The target is the Trk system potassium uptake protein TrkA.

Target sequence: MYIIIAGVGVIGQQITKILVENKHDVVAVDKNREICESIYAETGALTILGNATDIYVLEQAGAKKADAVICLMHHAADNIACALLAKSLGVPRVISRLRNPAYEGAYRLAGVTGIVRMADLLVNELMMEIEQPKIRKVVTLGSGKAEIYAVKIPPKAKSVGMSIKEIAEKKNFPEQCVFVGNYDEDKGNFQIPRGGNVLHEGDMVFLVSTSQYIKQAADFLTRMK

Starting binder: MSRYRRNMLQVLVRNIDVGQTTWVFLDPRGLERLRRILRDRGYDYRLRIFRRGNLVRIVVIRR

Predicted structure:
Amino acid sequence: MYIIIAGVGVIGQQITKILVENKHDVVAVDKNREICESIYAETGALTILGNATDIYVLEQAGAKKADAVICLMHHAADNIACALLAKSLGVPRVISRLRNPAYEGAYRLAGVTGIVRMADLLVNELMMEIEQPKIRKVVTLGSGKAEIYAVKIPPKAKSVGMSIKEIAEKKNFPEQCVFVGNYDEDKGNFQIPRGGNVLHEGDMVFLVSTSQYIKQAADFLTRMK
Amino acid sequence: MSRYRRNMLQVLVRNIDVGQTTWVFLDPRGLERLRRILRDRGYDYRLRIFRRGNLVRIVVIRR
């Protein structure tokens, strides 16, 4: 792939290194001379000292032929400007990190096709370490439209001994929640469940759901007796 | 130690408008490739070479 990295700080340097090692055509763009010196010395990527919010810099980087532009600059306004210019130059994929969720709508309007929500990722990891909740959000799907959740089955839960099929057929189990995995800690194995799979105490079950339905599903799975 | 292909330098040169200043990092081999591309296209240009850090400043005067 032909990839332009706009903003090559710590994260951008690591991404550039990996992409070059994987034999991609990489152009690094940063306005800081010392950062550009470091990335060129470390990776050998084609490196342009310039501002990625300058259309002439993006053209010189080859935006008209690029498969992707990766916006990793510090300020949201710079990433928005870079995304708009990249889209105007015909770049099919624009990927950007999003620090402040308030800017997500503006990123979408600018034509960002892949958003990496840094605050969500960090907050979720920290909250799991702090609270160790019984419903854990593992993966976000469809740009936040759905998630994969993990729920641990406690000892003596009513769901112990029930099959996945039996649970899915219960009226009070939301049909919008689908089982996608079951981890048995005692045997150390992970299963992609079928309707006949039986839940055991201490199992970690994985569900595709929205936040709207996961509490109802988890309450069903974890209730005693 | 360059990790880029000759076609990437051709894209860069093709997209320098008259009067635009371009700042690019090139080792001696990359600089020689750049000069060859500029010469083959018949451009009038100026280069300033910053020996520390392999930095090159390019200005195209006439295409």

All structures and binding outcomes here are computed predictions, and none has been measured.

Problem: The binder's strand residue Thr22 rests against the target's Gln60 and hydrogen-bonds to it. What does T22A do?

Solution: The design ranks higher and becomes the current lead. Ala22 only grazes Gln60, but the backbone of the binder's Thr21 now bonds to it. The smaller side chain may let the glutamine reach the main chain.

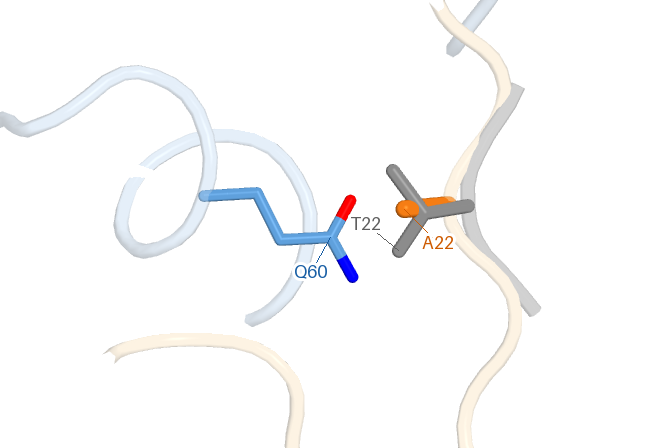
T22A beside target Gln60, with the old side chain gray, the new one orange and the target blue. Only one of the repeated predictions is pictured each time, with dashes for its possible hydrogen bonds; the discussion ignores those that don't recur across predictions.

Problem: On the same strand, Phe25 touches target Cys36, Glu37, Tyr40 and Thr47, pairing backbones with the last. How does F25I fare?

Solution: It ranks about level and is not kept. Ile25 retains the pairing and all these partners but Glu37, suggesting that a branched hydrophobic group can replace the ring.

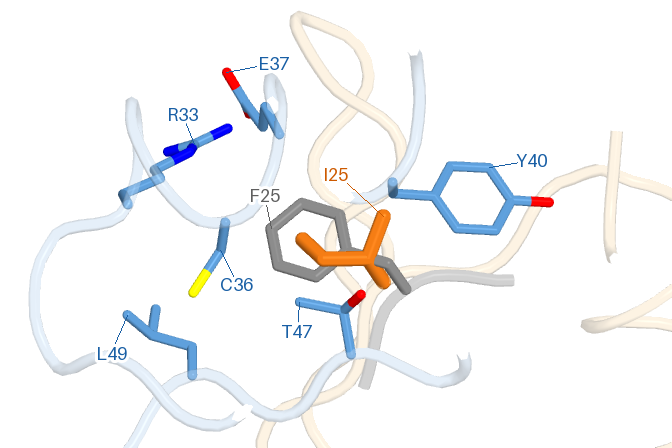
F25I among target Cys36, Glu37, Tyr40 and Thr47.

Problem: The binder's loop residue Arg3 meets target Val20 and Gly44, while its helical Met8 covers target Tyr2, Asp25, Val26 and Leu46. What if R3N and M8L accompany the strand change F25S?

Solution: The variant ranks far lower. Asn3 has no lasting partner, Leu8 trades target Val26 for Val27, and Ser25 keeps its backbone bond but rests only against target Tyr40. Lost packing is a plausible cause, though no single change is isolated.

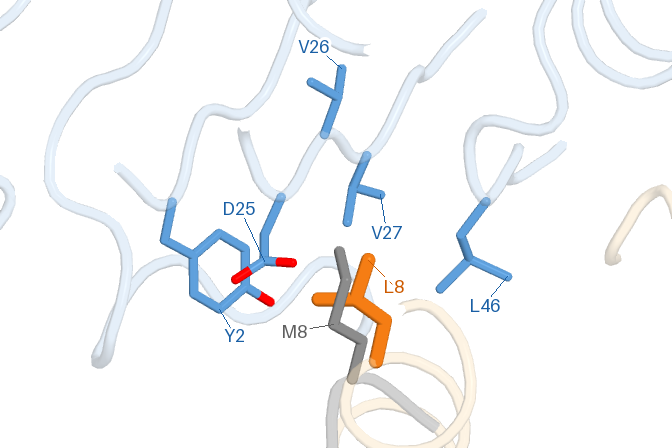
M8L near target Tyr2, Asp25, Val26, Val27 and Leu46.

Problem: Binder Arg5 forms a salt bridge from its loop to target Asp25. Binder Leu26 skims target Tyr40, and binder Asn54 leans on it. What follows from R5S, L26Y and N54Y?

Solution: This trial ranks far lower, and the binder cannot be placed reliably. Serine cannot form the salt bridge and two added rings might crowd Tyr40, but both explanations are conjecture.

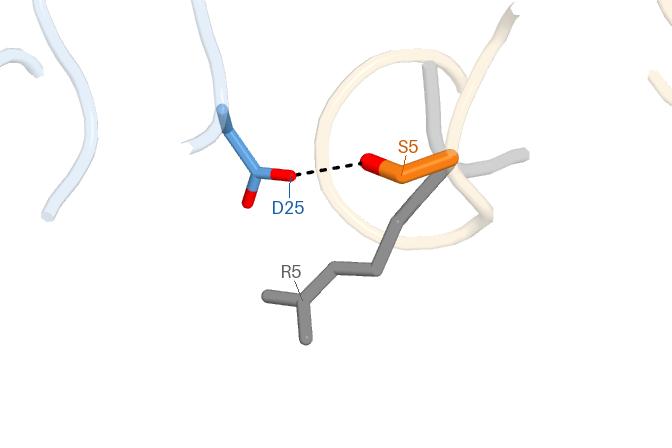
R5S with target Asp25.

Problem: The binder's loop residue Tyr4 shares target Leu46 with Met8, and its Phe25 lies against the target helix carrying Tyr40. Where do Y4L, M8Y and F25N leave the design?

Solution: It ranks far lower, with no dependable arrangement to inspect. Polar asparagine may suit the phenylalanine's site poorly, and a rigid tyrosine may not fit where methionine bends.

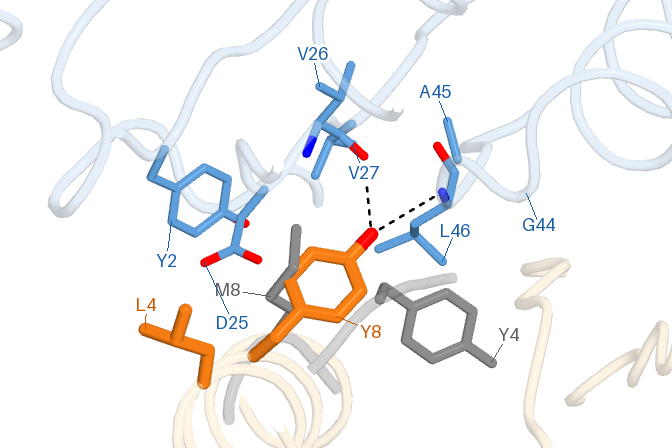
M8Y and Y4L near target Tyr2, Asp25, Val26 and Leu46.

Problem: Along the binder's helix, Met8 contacts target Asp25 and its neighbours, Val11 target Lys65, and Asn15 target Glu59. What about M8E, V11A and N15M?

Solution: Together they rank far lower, leaving the docking uncertain. Glutamate could be repelled by Asp25, while alanine offers less surface to the lysine.

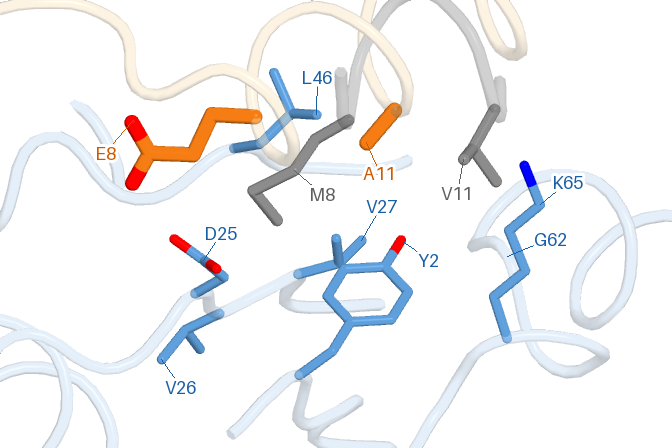
M8E and V11A with target Tyr2, Asp25, Leu46 and Lys65.

Problem: The binder's loop residue Asp17 touches target Tyr56 near the like-charged Glu59, and its Ala22 brushes target Gln60. How do D17L and A22N fare with the helix change M8Y?

Solution: The combination ranks far lower and gives no trustworthy contacts. Both trials containing M8Y have now fared badly, which casts suspicion on the bulky ring without isolating it.

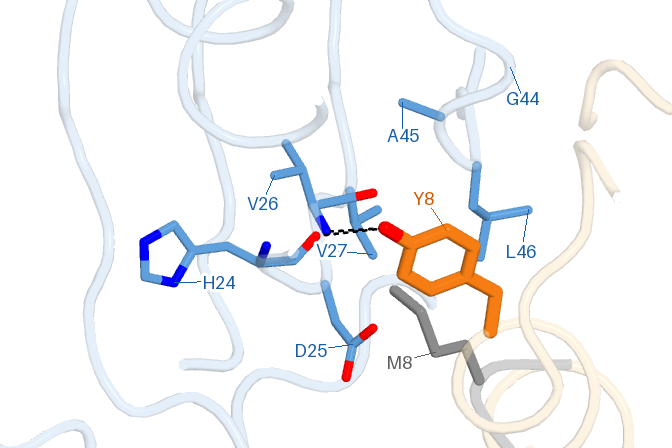
M8Y near target Asp25, Val26, Val27 and Leu46.

Problem: Binder Arg3 pairs backbones with target Gly44, Ala22 sits by target Gln60, and Phe25 meets target Cys36 and Tyr40. What comes of R3I, A22D and F25Y?

Solution: The result ranks far lower, its binding geometry unresolved. A charge or hydroxyl on the contacting strand might be costly to bury, though the loop change could matter too.

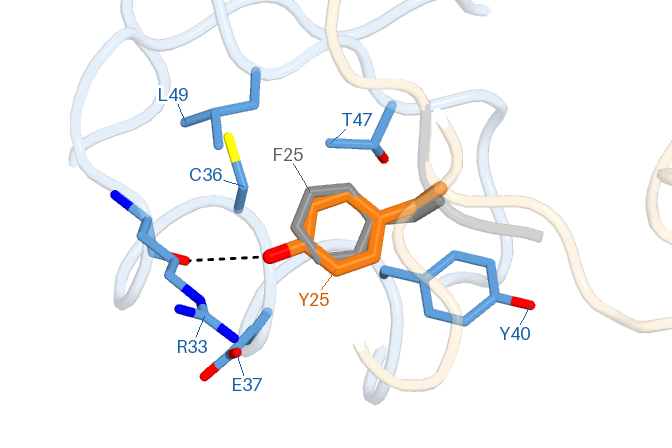
F25Y among target Cys36, Glu37, Tyr40 and Thr47.

Problem: The binder's helical Asn7 hardly reaches target Lys65, while its strand residue Trp23 lies against target Leu49 and pairs backbones with it. What happens when N7R and W23D join F25I, beside target Tyr40?

Solution: This design ranks higher, and all three changes enter the current lead. Asp23 and Ile25 preserve their predecessors' contacts, and binder Asn15 gains a bond to the backbone of target Glu59 and contact with target Gln60. Yet Arg7 brings a like charge near Lys65, and some hydrogen bonds vanish elsewhere, so the contacts do not clearly explain the gain.

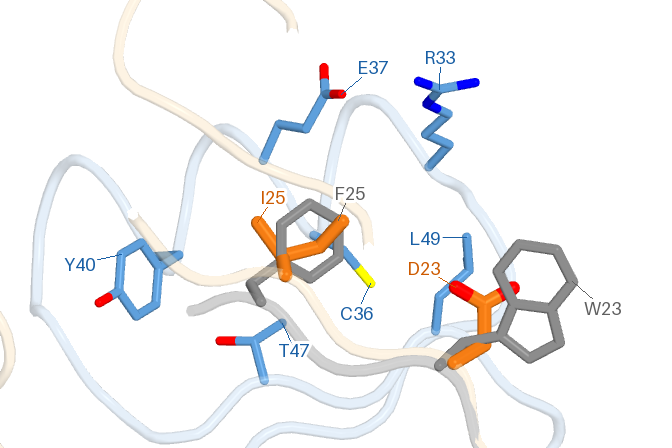
F25I and W23D with target Arg33, Tyr40, Thr47 and Leu49.

Problem: Binder Arg5 still bridges to target Asp25. What does reversing its charge with R5E do?

Solution: The variant ranks lower. Glu5 hydrogen-bonds to target Tyr40 instead, and binder Arg3 lets go of target Val20 and Gly44. Repulsion from Asp25 probably rearranges the loop.

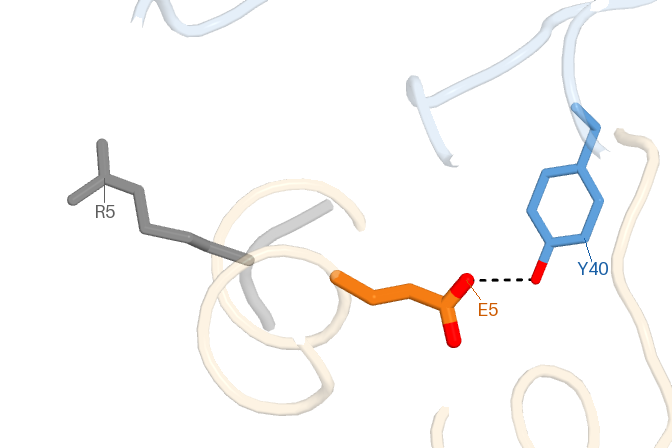
R5E with target Tyr40, the old binder overlaid on the new pose.

Problem: On the binder's helix, Val11 leans against target Lys65. How does V11T compare?

Solution: The ranking hardly moves, and the current lead stays. Thr11 keeps the contact and adds a hydrogen bond to the lysine, perhaps merely replacing one made with water.

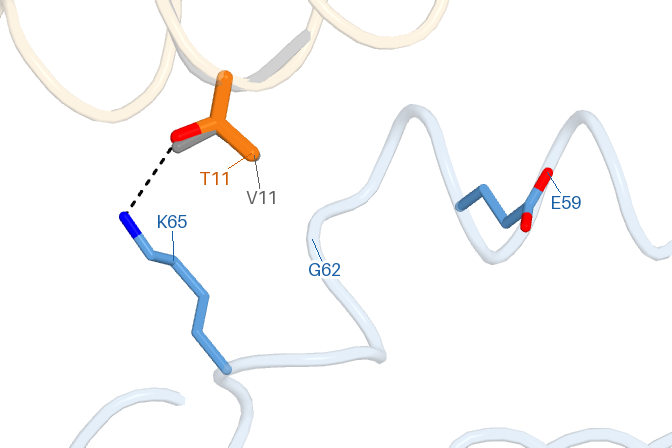
V11T beside target Glu59, Gly62 and Lys65.

Problem: Binder Asp17 now lacks a regular partner, and its strand residue Leu55 covers target Glu37, Tyr40 and Ala41. What if D17R and L55F accompany R5E at the salt bridge?

Solution: The trio ranks lower. Arg17 touches target Tyr56 and bridges to target Glu59, and Phe55 keeps the leucine's partners. Glu5 again leaves target Asp25 and binder Arg3 detaches, which may be enough to explain the drop.

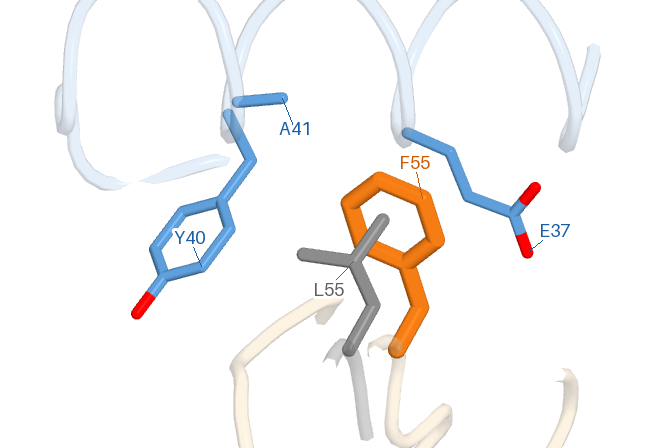
L55F against target Glu37, Tyr40 and Ala41.

Problem: The binder's strand residue Val24 lightly touches target Thr47, Ile48 and Leu49. How does V24T fare alongside the same R5E and L55F?

Solution: This version ranks far lower. Thr24 bonds to the backbone of Thr47, Glu5 turns to target Tyr40, and Phe55 holds its site. The fall exceeds that of R5E alone, suggesting an additional cost.

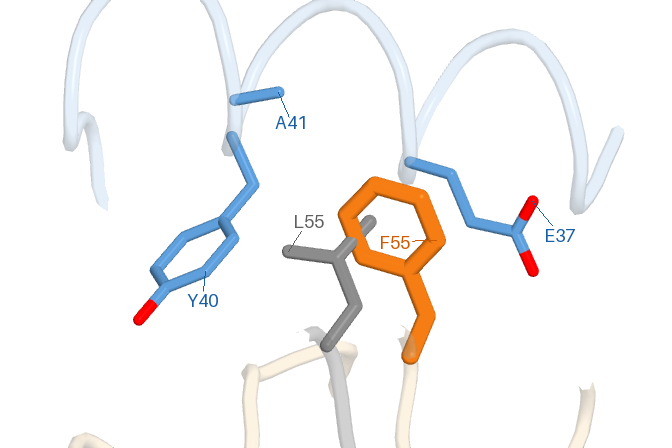
L55F with target Glu37, Tyr40 and Ala41.

Problem: What does V24T do alone, at that light contact with the target's strand?

Solution: It ranks far lower by itself. Thr24 again bonds to the backbone of target Thr47, while binder Arg3 loses its hold on target Val20 and Gly44. Threonine is close to valine in shape, so polarity is the likely trouble: a hydroxyl may disturb the seam between the strands despite finding a partner.

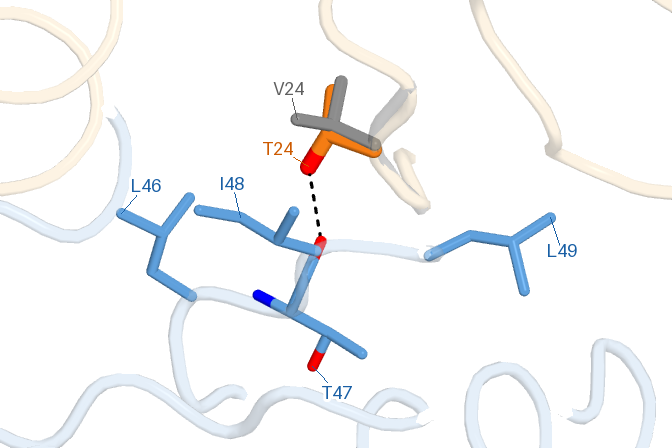
V24T along target Leu46, Thr47, Ile48 and Leu49.

Problem: And what of D17R alone, where the binder's aspartate makes no consistent contact?

Solution: It ranks about even with the current lead and is not carried forward. Arg17 reaches target Tyr56 and forms a salt bridge with target Glu59, but repulsion from the target's nearby Lys64 may cancel the benefit.

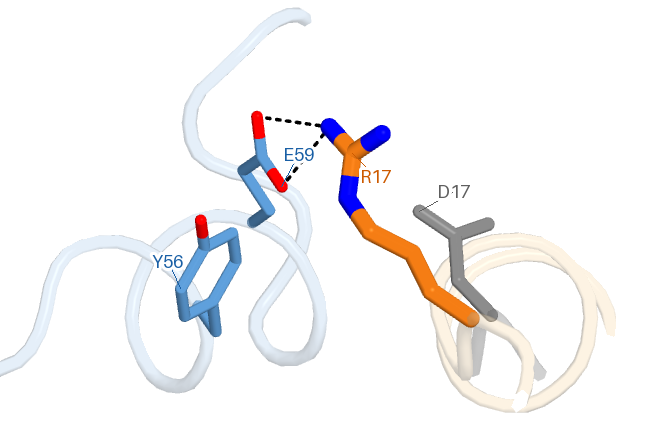
D17R beside target Tyr56 and Glu59.

Problem: Binder Tyr4 touches target Leu46, and the binder's helical Leu12 meets target Ile48 and Gln60. What results from Y4R and L12M with the strand change V24T?

Solution: The design ranks far lower. The binder shifts, Arg4 bridges to target Asp25, Met12 adds Leu46, and binder Arg3 disengages. Thr24 makes the same backbone bond as before and could account for the loss without the other changes.

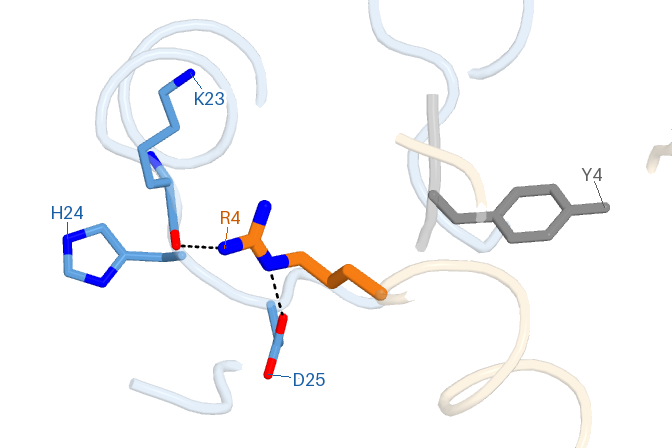
Y4R near target Lys23, His24 and Asp25, the old binder overlaid on the new pose.

Problem: Binder Tyr4 and Leu12 cover target Leu46 and Ile48, while binder Leu26 skirts target Tyr40 and Leu46. How do Y4D, L12N and L26P fare?

Solution: They rank far lower, and no credible complex emerges. Polar groups probably suit this hydrophobic patch poorly, and proline may distort the binder's strand.

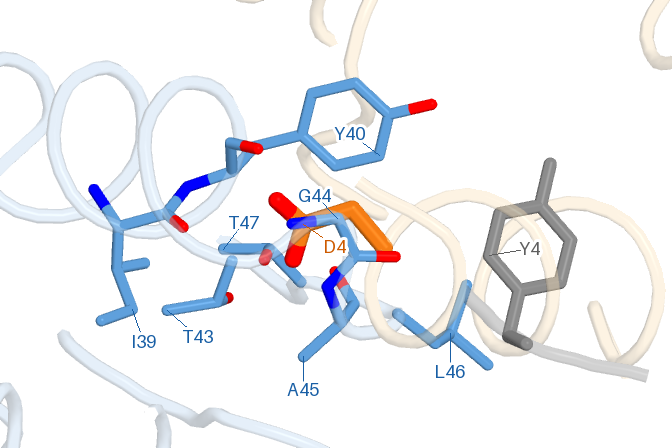
Y4D near target Tyr40, Gly44 and Leu46, the variant overlaid on the earlier design's pose.

The best design overall carries T22A, N7R, W23D and F25I. It ranks far higher than the start, and its interface is predicted with confidence.

Final binder: MSRYRRRMLQVLVRNIDVGQTADVILDPRGLERLRRILRDRGYDYRLRIFRRGNLVRIVVIRR

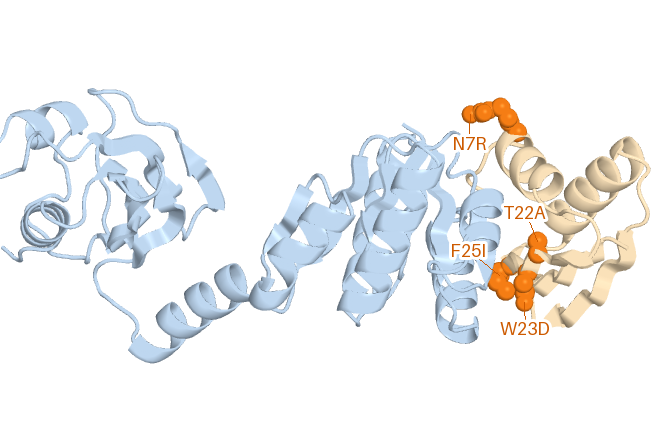
The whole final complex, with the target pale blue, the binder pale orange and side chains that differ from the start as orange spheres.

What, then, does this target want? The predictions favor a binder strand whose positions 23 and 25 pair backbones with target Leu49 and Thr47. Along it they prefer alanine to threonine at 22, valine to threonine at 24, and a hydrophobic phenylalanine or isoleucine at 25. Position 23 accepts aspartate, at least with its companion changes. In the binder's opening loop, they favor a positive Arg5 facing target Asp25, with Arg3 seated on target Val20 and Gly44.

The leading designs also keep binder Tyr4, Met8 and Leu12 over the target's strands, although these are only ever changed in combination. Extra polar contacts from binder positions 11 and 17 bring no clear predicted gain. The firmest things to avoid in the binder are a negative charge at 5 and a hydroxyl at 24; less certainly, avoid small polar groups at 25 and a ring or charge at 8.